# Side-chain preferences of a nanobody modelled against a Pseudovibrio DUF6950 protein

The target is a DUF6950 family protein, or possibly one domain of it, from an unclassified Pseudovibrio: MEDKLGKFLSTQVSVEFEWGQSDCLQFLGLWDRFSTGRERTQYLAGICSTEQEALDYLASAGGELALLTKLFGAKHNGEAQRGDIGLIPTPKGLLGGIYTGRLWVSRFPGRGLSYVKTKADHIWRL

The starting binder is a nanobody (VHH): QVQLQESGGGLVQPGGSLRLSCAASGSISSNNLMGWYRQTPGNQRELVATISTGGITRYADSLKGRFTISRENAENTVYLQMNSLKPEDTAIYYCKYLSLGFGFSSDPYWGQGTQVTVSS

The site combines a helical stretch of the target, including Leu55, Asp56, Ala59, Ser60 and Glu64, with strands carrying Gly93, Leu94, Asp121 and His122. The binder's CDR1 and CDR2 loops lie against the helical part, while CDR3 reaches the strands. Residues are numbered sequentially along each chain, not by an antibody scheme. All structures and binding outcomes here come from computation rather than measurement.

## Leu33Ile/Leu100Val/Gly103Phe

Binder Leu33 rests on target Ala59 and Gly62, binder Leu100 also meets Ala59, and binder Gly103 grazes target Thr90, Gly93 and Leu94. Leu33Ile/Leu100Val/Gly103Phe scores below the starting design, which remains the running best. No reliable pose emerges, so altered branching at the leucines cannot be separated from added bulk at the glycine.

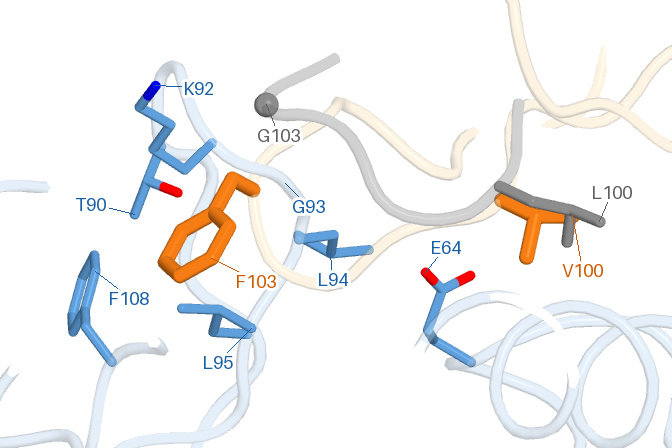
Gly103Phe and Leu100Val near target Glu64, Gly93 and Leu94, with old side chains gray, new ones orange and target residues blue. In every panel, a dashed line is a polar contact in that particular model; the description keeps to bonds found in a majority of the models.

## Ile56Thr

Ile56Thr alters a CDR2 residue lying across target Asp56, Ala59 and Ser60. The variant scores below the running best and cannot be placed with confidence. Threonine keeps the branching but is smaller and more polar, which suggests that nonpolar coverage of this helix matters.

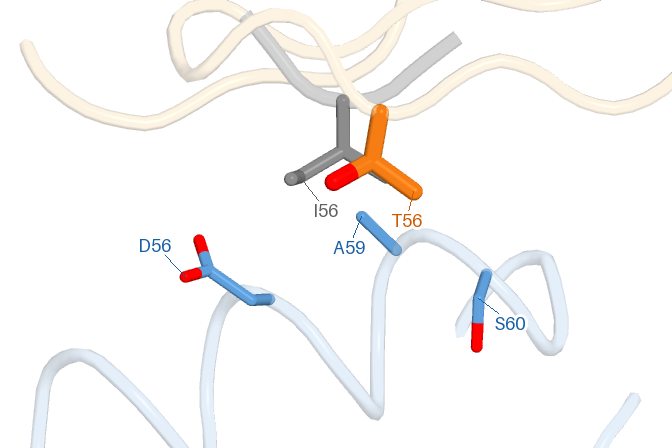
Ile56Thr beside target Asp56, Ala59 and Ser60.

## Ile56Asn/Arg58Tyr/Phe102Gly

In Ile56Asn/Arg58Tyr/Phe102Gly, the same isoleucine changes along with binder Arg58 and Phe102, which contact target Ser60 and Gly93 respectively. This step also scores below the start, with no dependable pose. A polar residue at 56 may again be costly, although the other mutations could contribute.

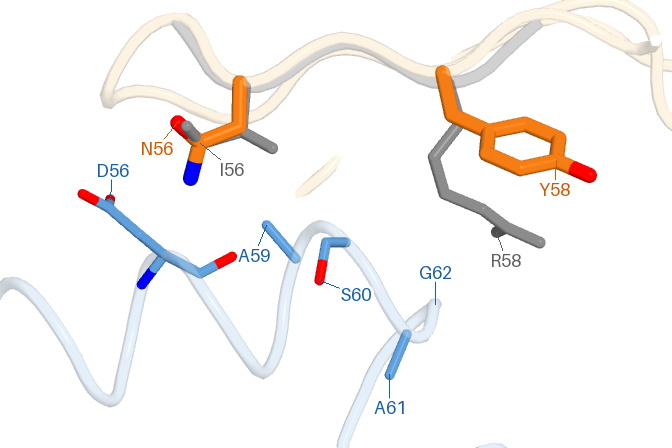
Ile56Asn and Arg58Tyr near target Asp56, Ala59 and Ser60.

## Arg58Leu/Gly101Gln/Ser106His

Arg58Leu/Gly101Gln/Ser106His replaces the arginine on target Ser60 and two CDR3 residues. The backbone of binder Gly101 hydrogen-bonds to target Glu64 and Leu94, while binder Ser106 rests on Leu94 and hydrogen-bonds to target Asp121 and His122. The combination scores above the start and becomes the running best.

The pose shifts, and the new residues touch the target only lightly: Leu58 along Ala59 to Gly62, Gln101 at Leu55, Glu64 and Lys92, and His106 at Lys92 and Gly93. Elsewhere, binder Phe102 now meets target Trp19, and binder Phe104 settles on target Lys92 and Gly93. The gain may come from this new aromatic packing, but no single mutation can be credited.

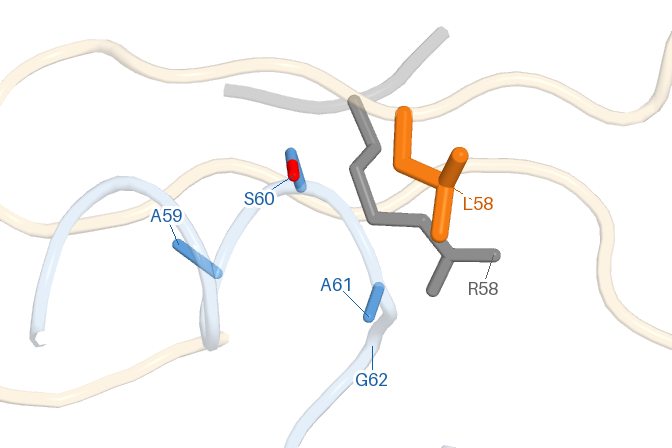
Arg58Leu beside target Ala59, Ser60, Ala61 and Gly62.

## Asn31Asp/Phe104Trp/Ser105Asn

Binder Asn31 contacts target Leu55, and binder Phe104 sits among target Lys92, Gly93, Leu95 and Phe108. Binder Ser105 lies against target Glu64 and Leu87, hydrogen-bonds to that glutamate, and pairs its backbone with target Leu94. With Asn31Asp/Phe104Trp/Ser105Asn, the design scores far below the running best. Its placement is uncertain, but enlarging two adjacent interface residues could crowd the strands.

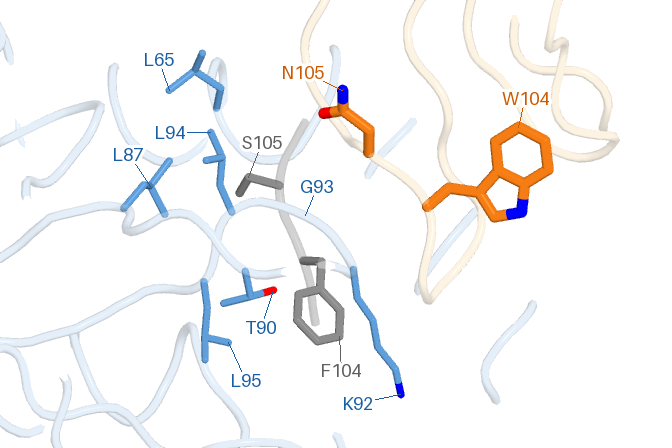
Phe104Trp and Ser105Asn near target Leu87, Lys92, Leu94 and Leu95.

## Phe102Gly/Phe104Asp

Phe102Gly/Phe104Asp replaces two binder rings, the first touching target Trp19, Asp23 and Ala54, the second the patch around target Leu95 and Phe108. The result falls far below the running best and lacks a credible pose. Lost aromatic packing is a likely cause, perhaps compounded by a charge on a largely nonpolar surface.

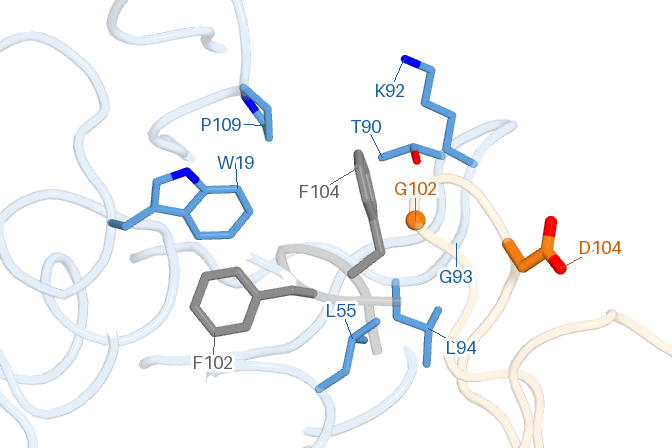
Phe102Gly and Phe104Asp with target Trp19, Leu55, Lys92 and Gly93.

## Ser105Asp

Ser105Asp changes only the serine beside target Glu64 and Leu87. It scores far below the running best. No new contacts can be trusted, but aspartate would bring extra bulk and a negative charge next to a glutamate and a leucine, neither a suitable partner.

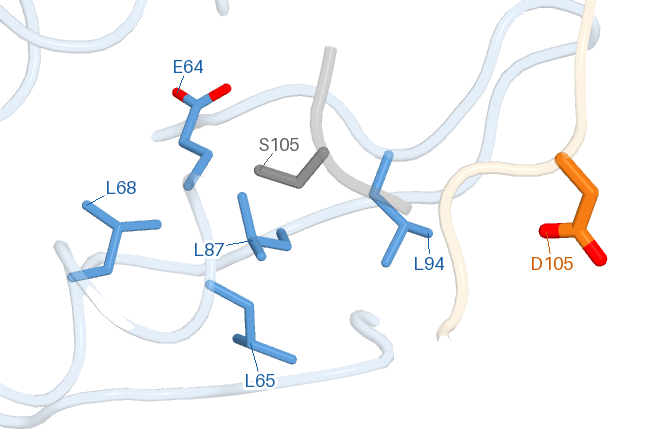
Ser105Asp among target Glu64, Leu65, Leu68, Leu87 and Leu94.

## Asn31Met/Pro108Leu

Binder Asn31 leans on target Leu55, whereas binder Pro108 has no consistent target contact. Asn31Met/Pro108Leu scores far below the running best, and its pose is unresolved. The contacts do not explain this, although replacing proline might loosen CDR3.

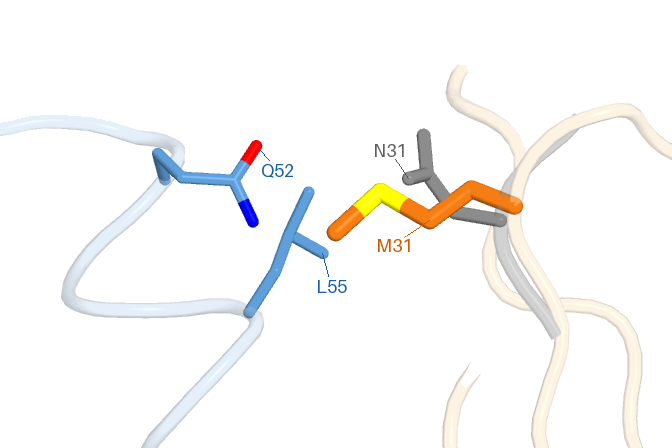
Asn31Met beside target Gln52 and Leu55.

## Ser52Tyr/Gly103Val

Ser52Tyr/Gly103Val enlarges two binder residues that only brush the target, the serine at Ala59 and the glycine at Cys24, Leu94 and Leu95. The pair scores far below the running best, without a convincing pose. Either position may lack room, or CDR3 may need the backbone freedom of glycine.

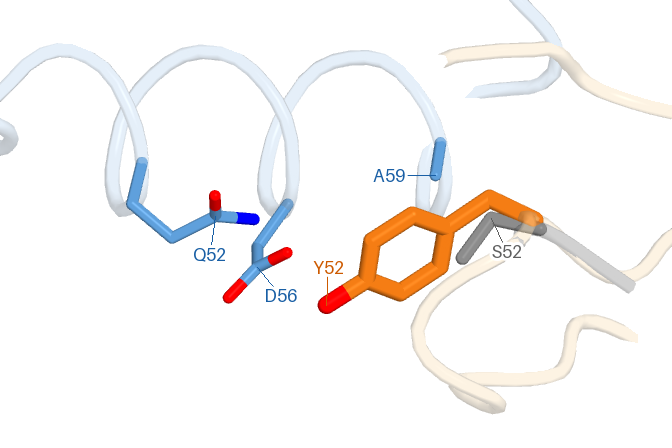
Ser52Tyr near target Gln52, Asp56 and Ala59.

## Ser105Ala

Ser105Ala removes the hydroxyl from the serine that hydrogen-bonds to target Glu64 and contacts target Leu87 and Leu94. This mutation scores far above the running best and is carried forward.

Alanine gives up the hydrogen bond to Glu64 but keeps the packing against Glu64 and Leu87 and the backbone bond to Leu94. The position probably suits a small nonpolar group. A hydroxyl must shed water to enter leucine-rich surroundings, and a hydrogen bond does not always repay that cost.

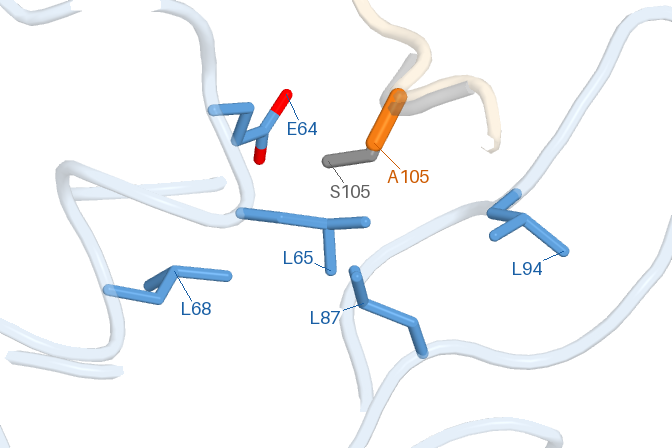
Ser105Ala among target Glu64, Leu65, Leu68, Leu87 and Leu94.

## Phe104Ser

Phe104Ser replaces a ring that now contacts target Thr90, Lys92, Gly93, Leu95, Phe108 and Pro109. Scoring far below the running best, the variant has no well-defined pose. Serine presumably cannot cover this broad patch, and here the loss traces to position 104 alone.

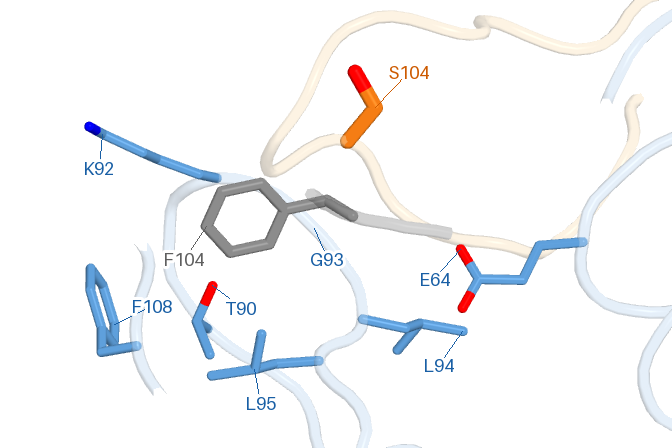
Phe104Ser near target Thr90, Lys92, Gly93, Leu95 and Phe108.

## Asn31Tyr/Phe104Met/Ala105Ser

Asn31Tyr/Phe104Met/Ala105Ser changes the asparagine on target Leu55, the same ring, and the alanine against target Glu64 and Leu87. The design scores far below the running best and is not reliably placed. Restoring serine reverses a large gain and may account for much of the drop, so tyrosine and methionine cannot be judged separately.

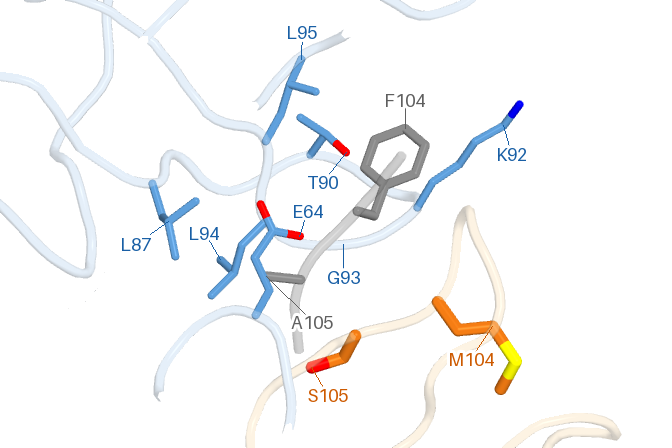
Phe104Met and Ala105Ser with target Glu64, Leu87, Lys92 and Leu95.

## Ala105Asn

Ala105Asn puts an amide where the binder's methyl group meets target Glu64 and Leu87. It scores far below the running best, leaving the new contacts undetermined. Because asparagine is neutral, size or polarity appears to be penalized here even without charge repulsion.

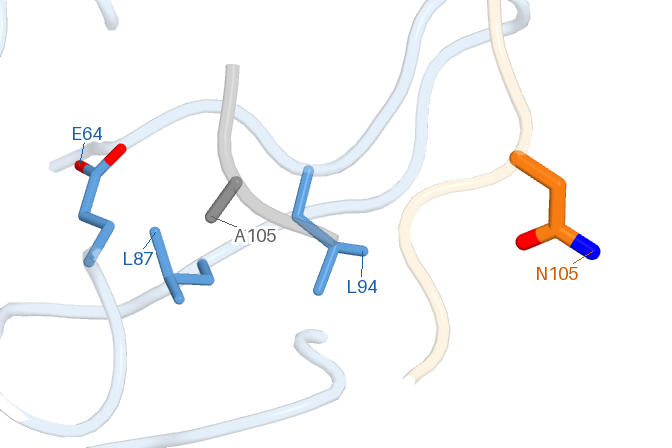
Ala105Asn beside target Glu64, Leu87 and Leu94.

## Leu33Ile/Ala105Glu/Asp107Tyr

Binder Asp107 hydrogen-bonds to target His122 while sitting near the like-charged target Asp121. Leu33Ile/Ala105Glu/Asp107Tyr replaces it along with the leucine on target Ala59 and Gly62 and the alanine beside target Glu64. The step scores far below the running best and yields no trustworthy pose. Glutamate at 105 is a plausible cause, given its length and charge, but its effect is not isolated.

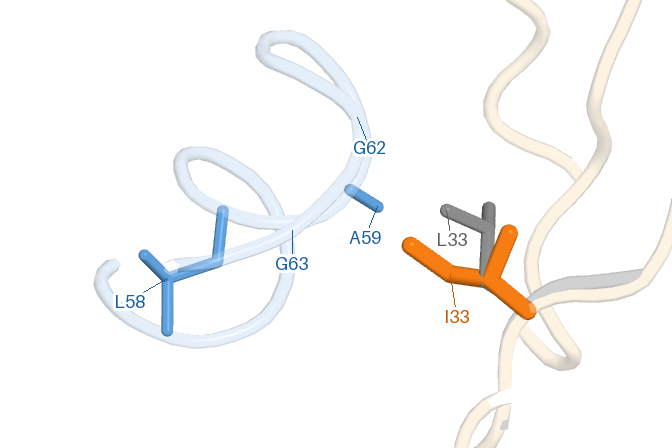
Leu33Ile near target Leu58, Ala59, Gly62 and Gly63.

## Leu58Arg/Ala105Glu

Leu58Arg/Ala105Glu restores arginine where binder Leu58 now rests on target Ser60, and changes the alanine beside target Glu64 and Leu87. This pair also scores far below the running best, with uncertain placement. The shared glutamate again seems a likely cause, although arginine may add to the loss.

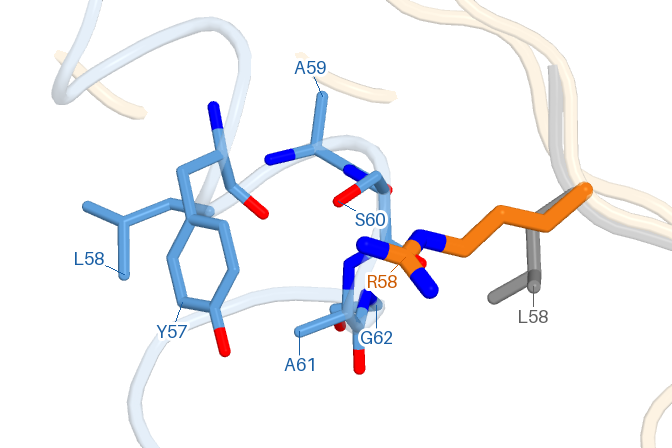
Binder Leu58Arg beside the target stretch from Tyr57 to Gly62.

## Leu100Ser/Asp107Ile

Binder Leu100 presses on target Ala59, and binder Asp107 lies by target Asp121 and His122. Leu100Ser/Asp107Ile scores far below the running best, and no clear pose is found. Any relief of charge repulsion is presumably outweighed by losing the leucine's packing, the hydrogen bond to His122, or both.

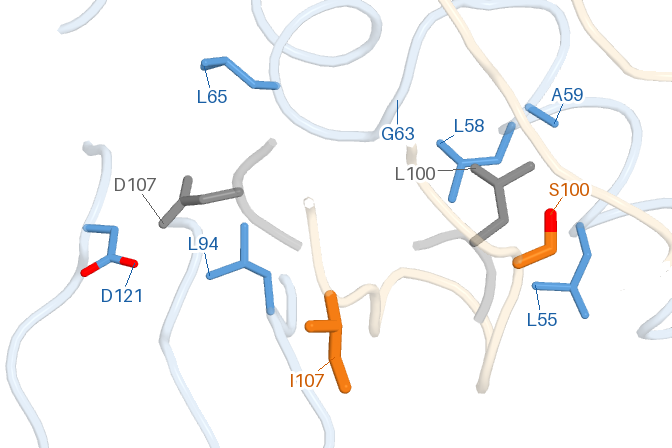
Leu100Ser and Asp107Ile with target Leu55, Ala59, Leu94 and Asp121.

## Ser99Asn/Phe104Tyr

Ser99Asn/Phe104Tyr changes a serine with no persistent target contact and the ring spanning target Thr90, Lys92, Gly93, Leu95, Phe108 and Pro109. The variant scores above the running best and replaces it.

Binder Asn99 likewise makes no steady contact, while binder Tyr104 keeps the packing on target Lys92, Gly93 and Leu95. Retaining a six-membered aromatic ring probably preserves the fit, but the contacts do not explain the gain, and either mutation could be responsible.

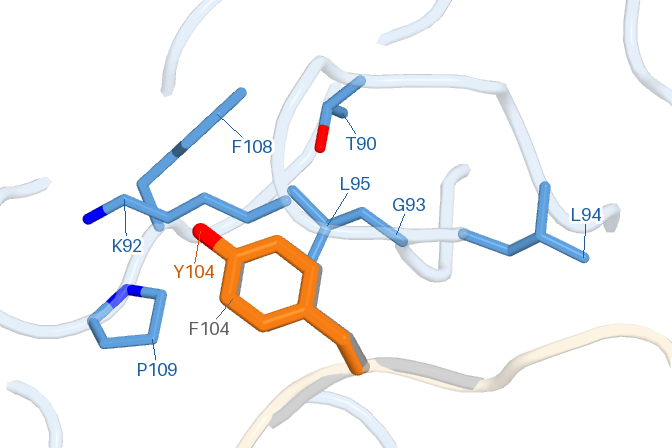
Phe104Tyr near target Lys92, Gly93, Leu95 and Phe108.

## The resulting design and the target's preferences

The best design overall carries Arg58Leu/Ser99Asn/Gly101Gln/Phe104Tyr/Ser105Ala/Ser106His: QVQLQESGGGLVQPGGSLRLSCAASGSISSNNLMGWYRQTPGNQRELVATISTGGITLYADSLKGRFTISRENAENTVYLQMNSLKPEDTAIYYCKYLNLQFGYAHDPYWGQGTQVTVSS

It scores far above the start, and its interface is predicted with moderate confidence.

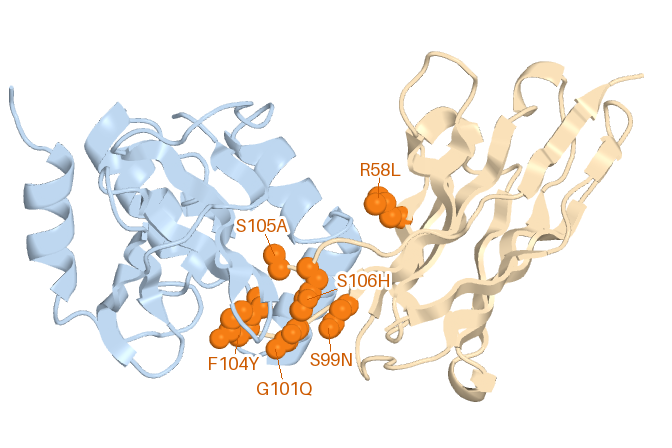
The whole final complex, with the target pale blue, the binder pale orange and side chains that differ from the start as orange spheres.

The predictions most clearly favor a small nonpolar residue at binder position 105, where alanine fits against target Glu64 and Leu87 and its backbone bonds to target Leu94. They also favor phenylalanine or tyrosine at binder position 104, over target Lys92, Gly93 and Leu95, and isoleucine over threonine at binder position 56, on the target helix.

Other contacts are changed only in combination, so the case for keeping each is weaker. Binder Phe102 lies against target Phe17, Trp19 and Glu51, and binder Leu33 and Leu100 cover target Ala59. Binder Asn31 meets target Leu55, and binder Asp107 hydrogen-bonds to target His122. The binder's Leu58, Gln101 and His106 are favored as a group, possibly for the pose they allow.

The predictions argue against polar, larger or acidic side chains at binder position 105, small polar replacements for the ring at 104, and a more polar residue at 56.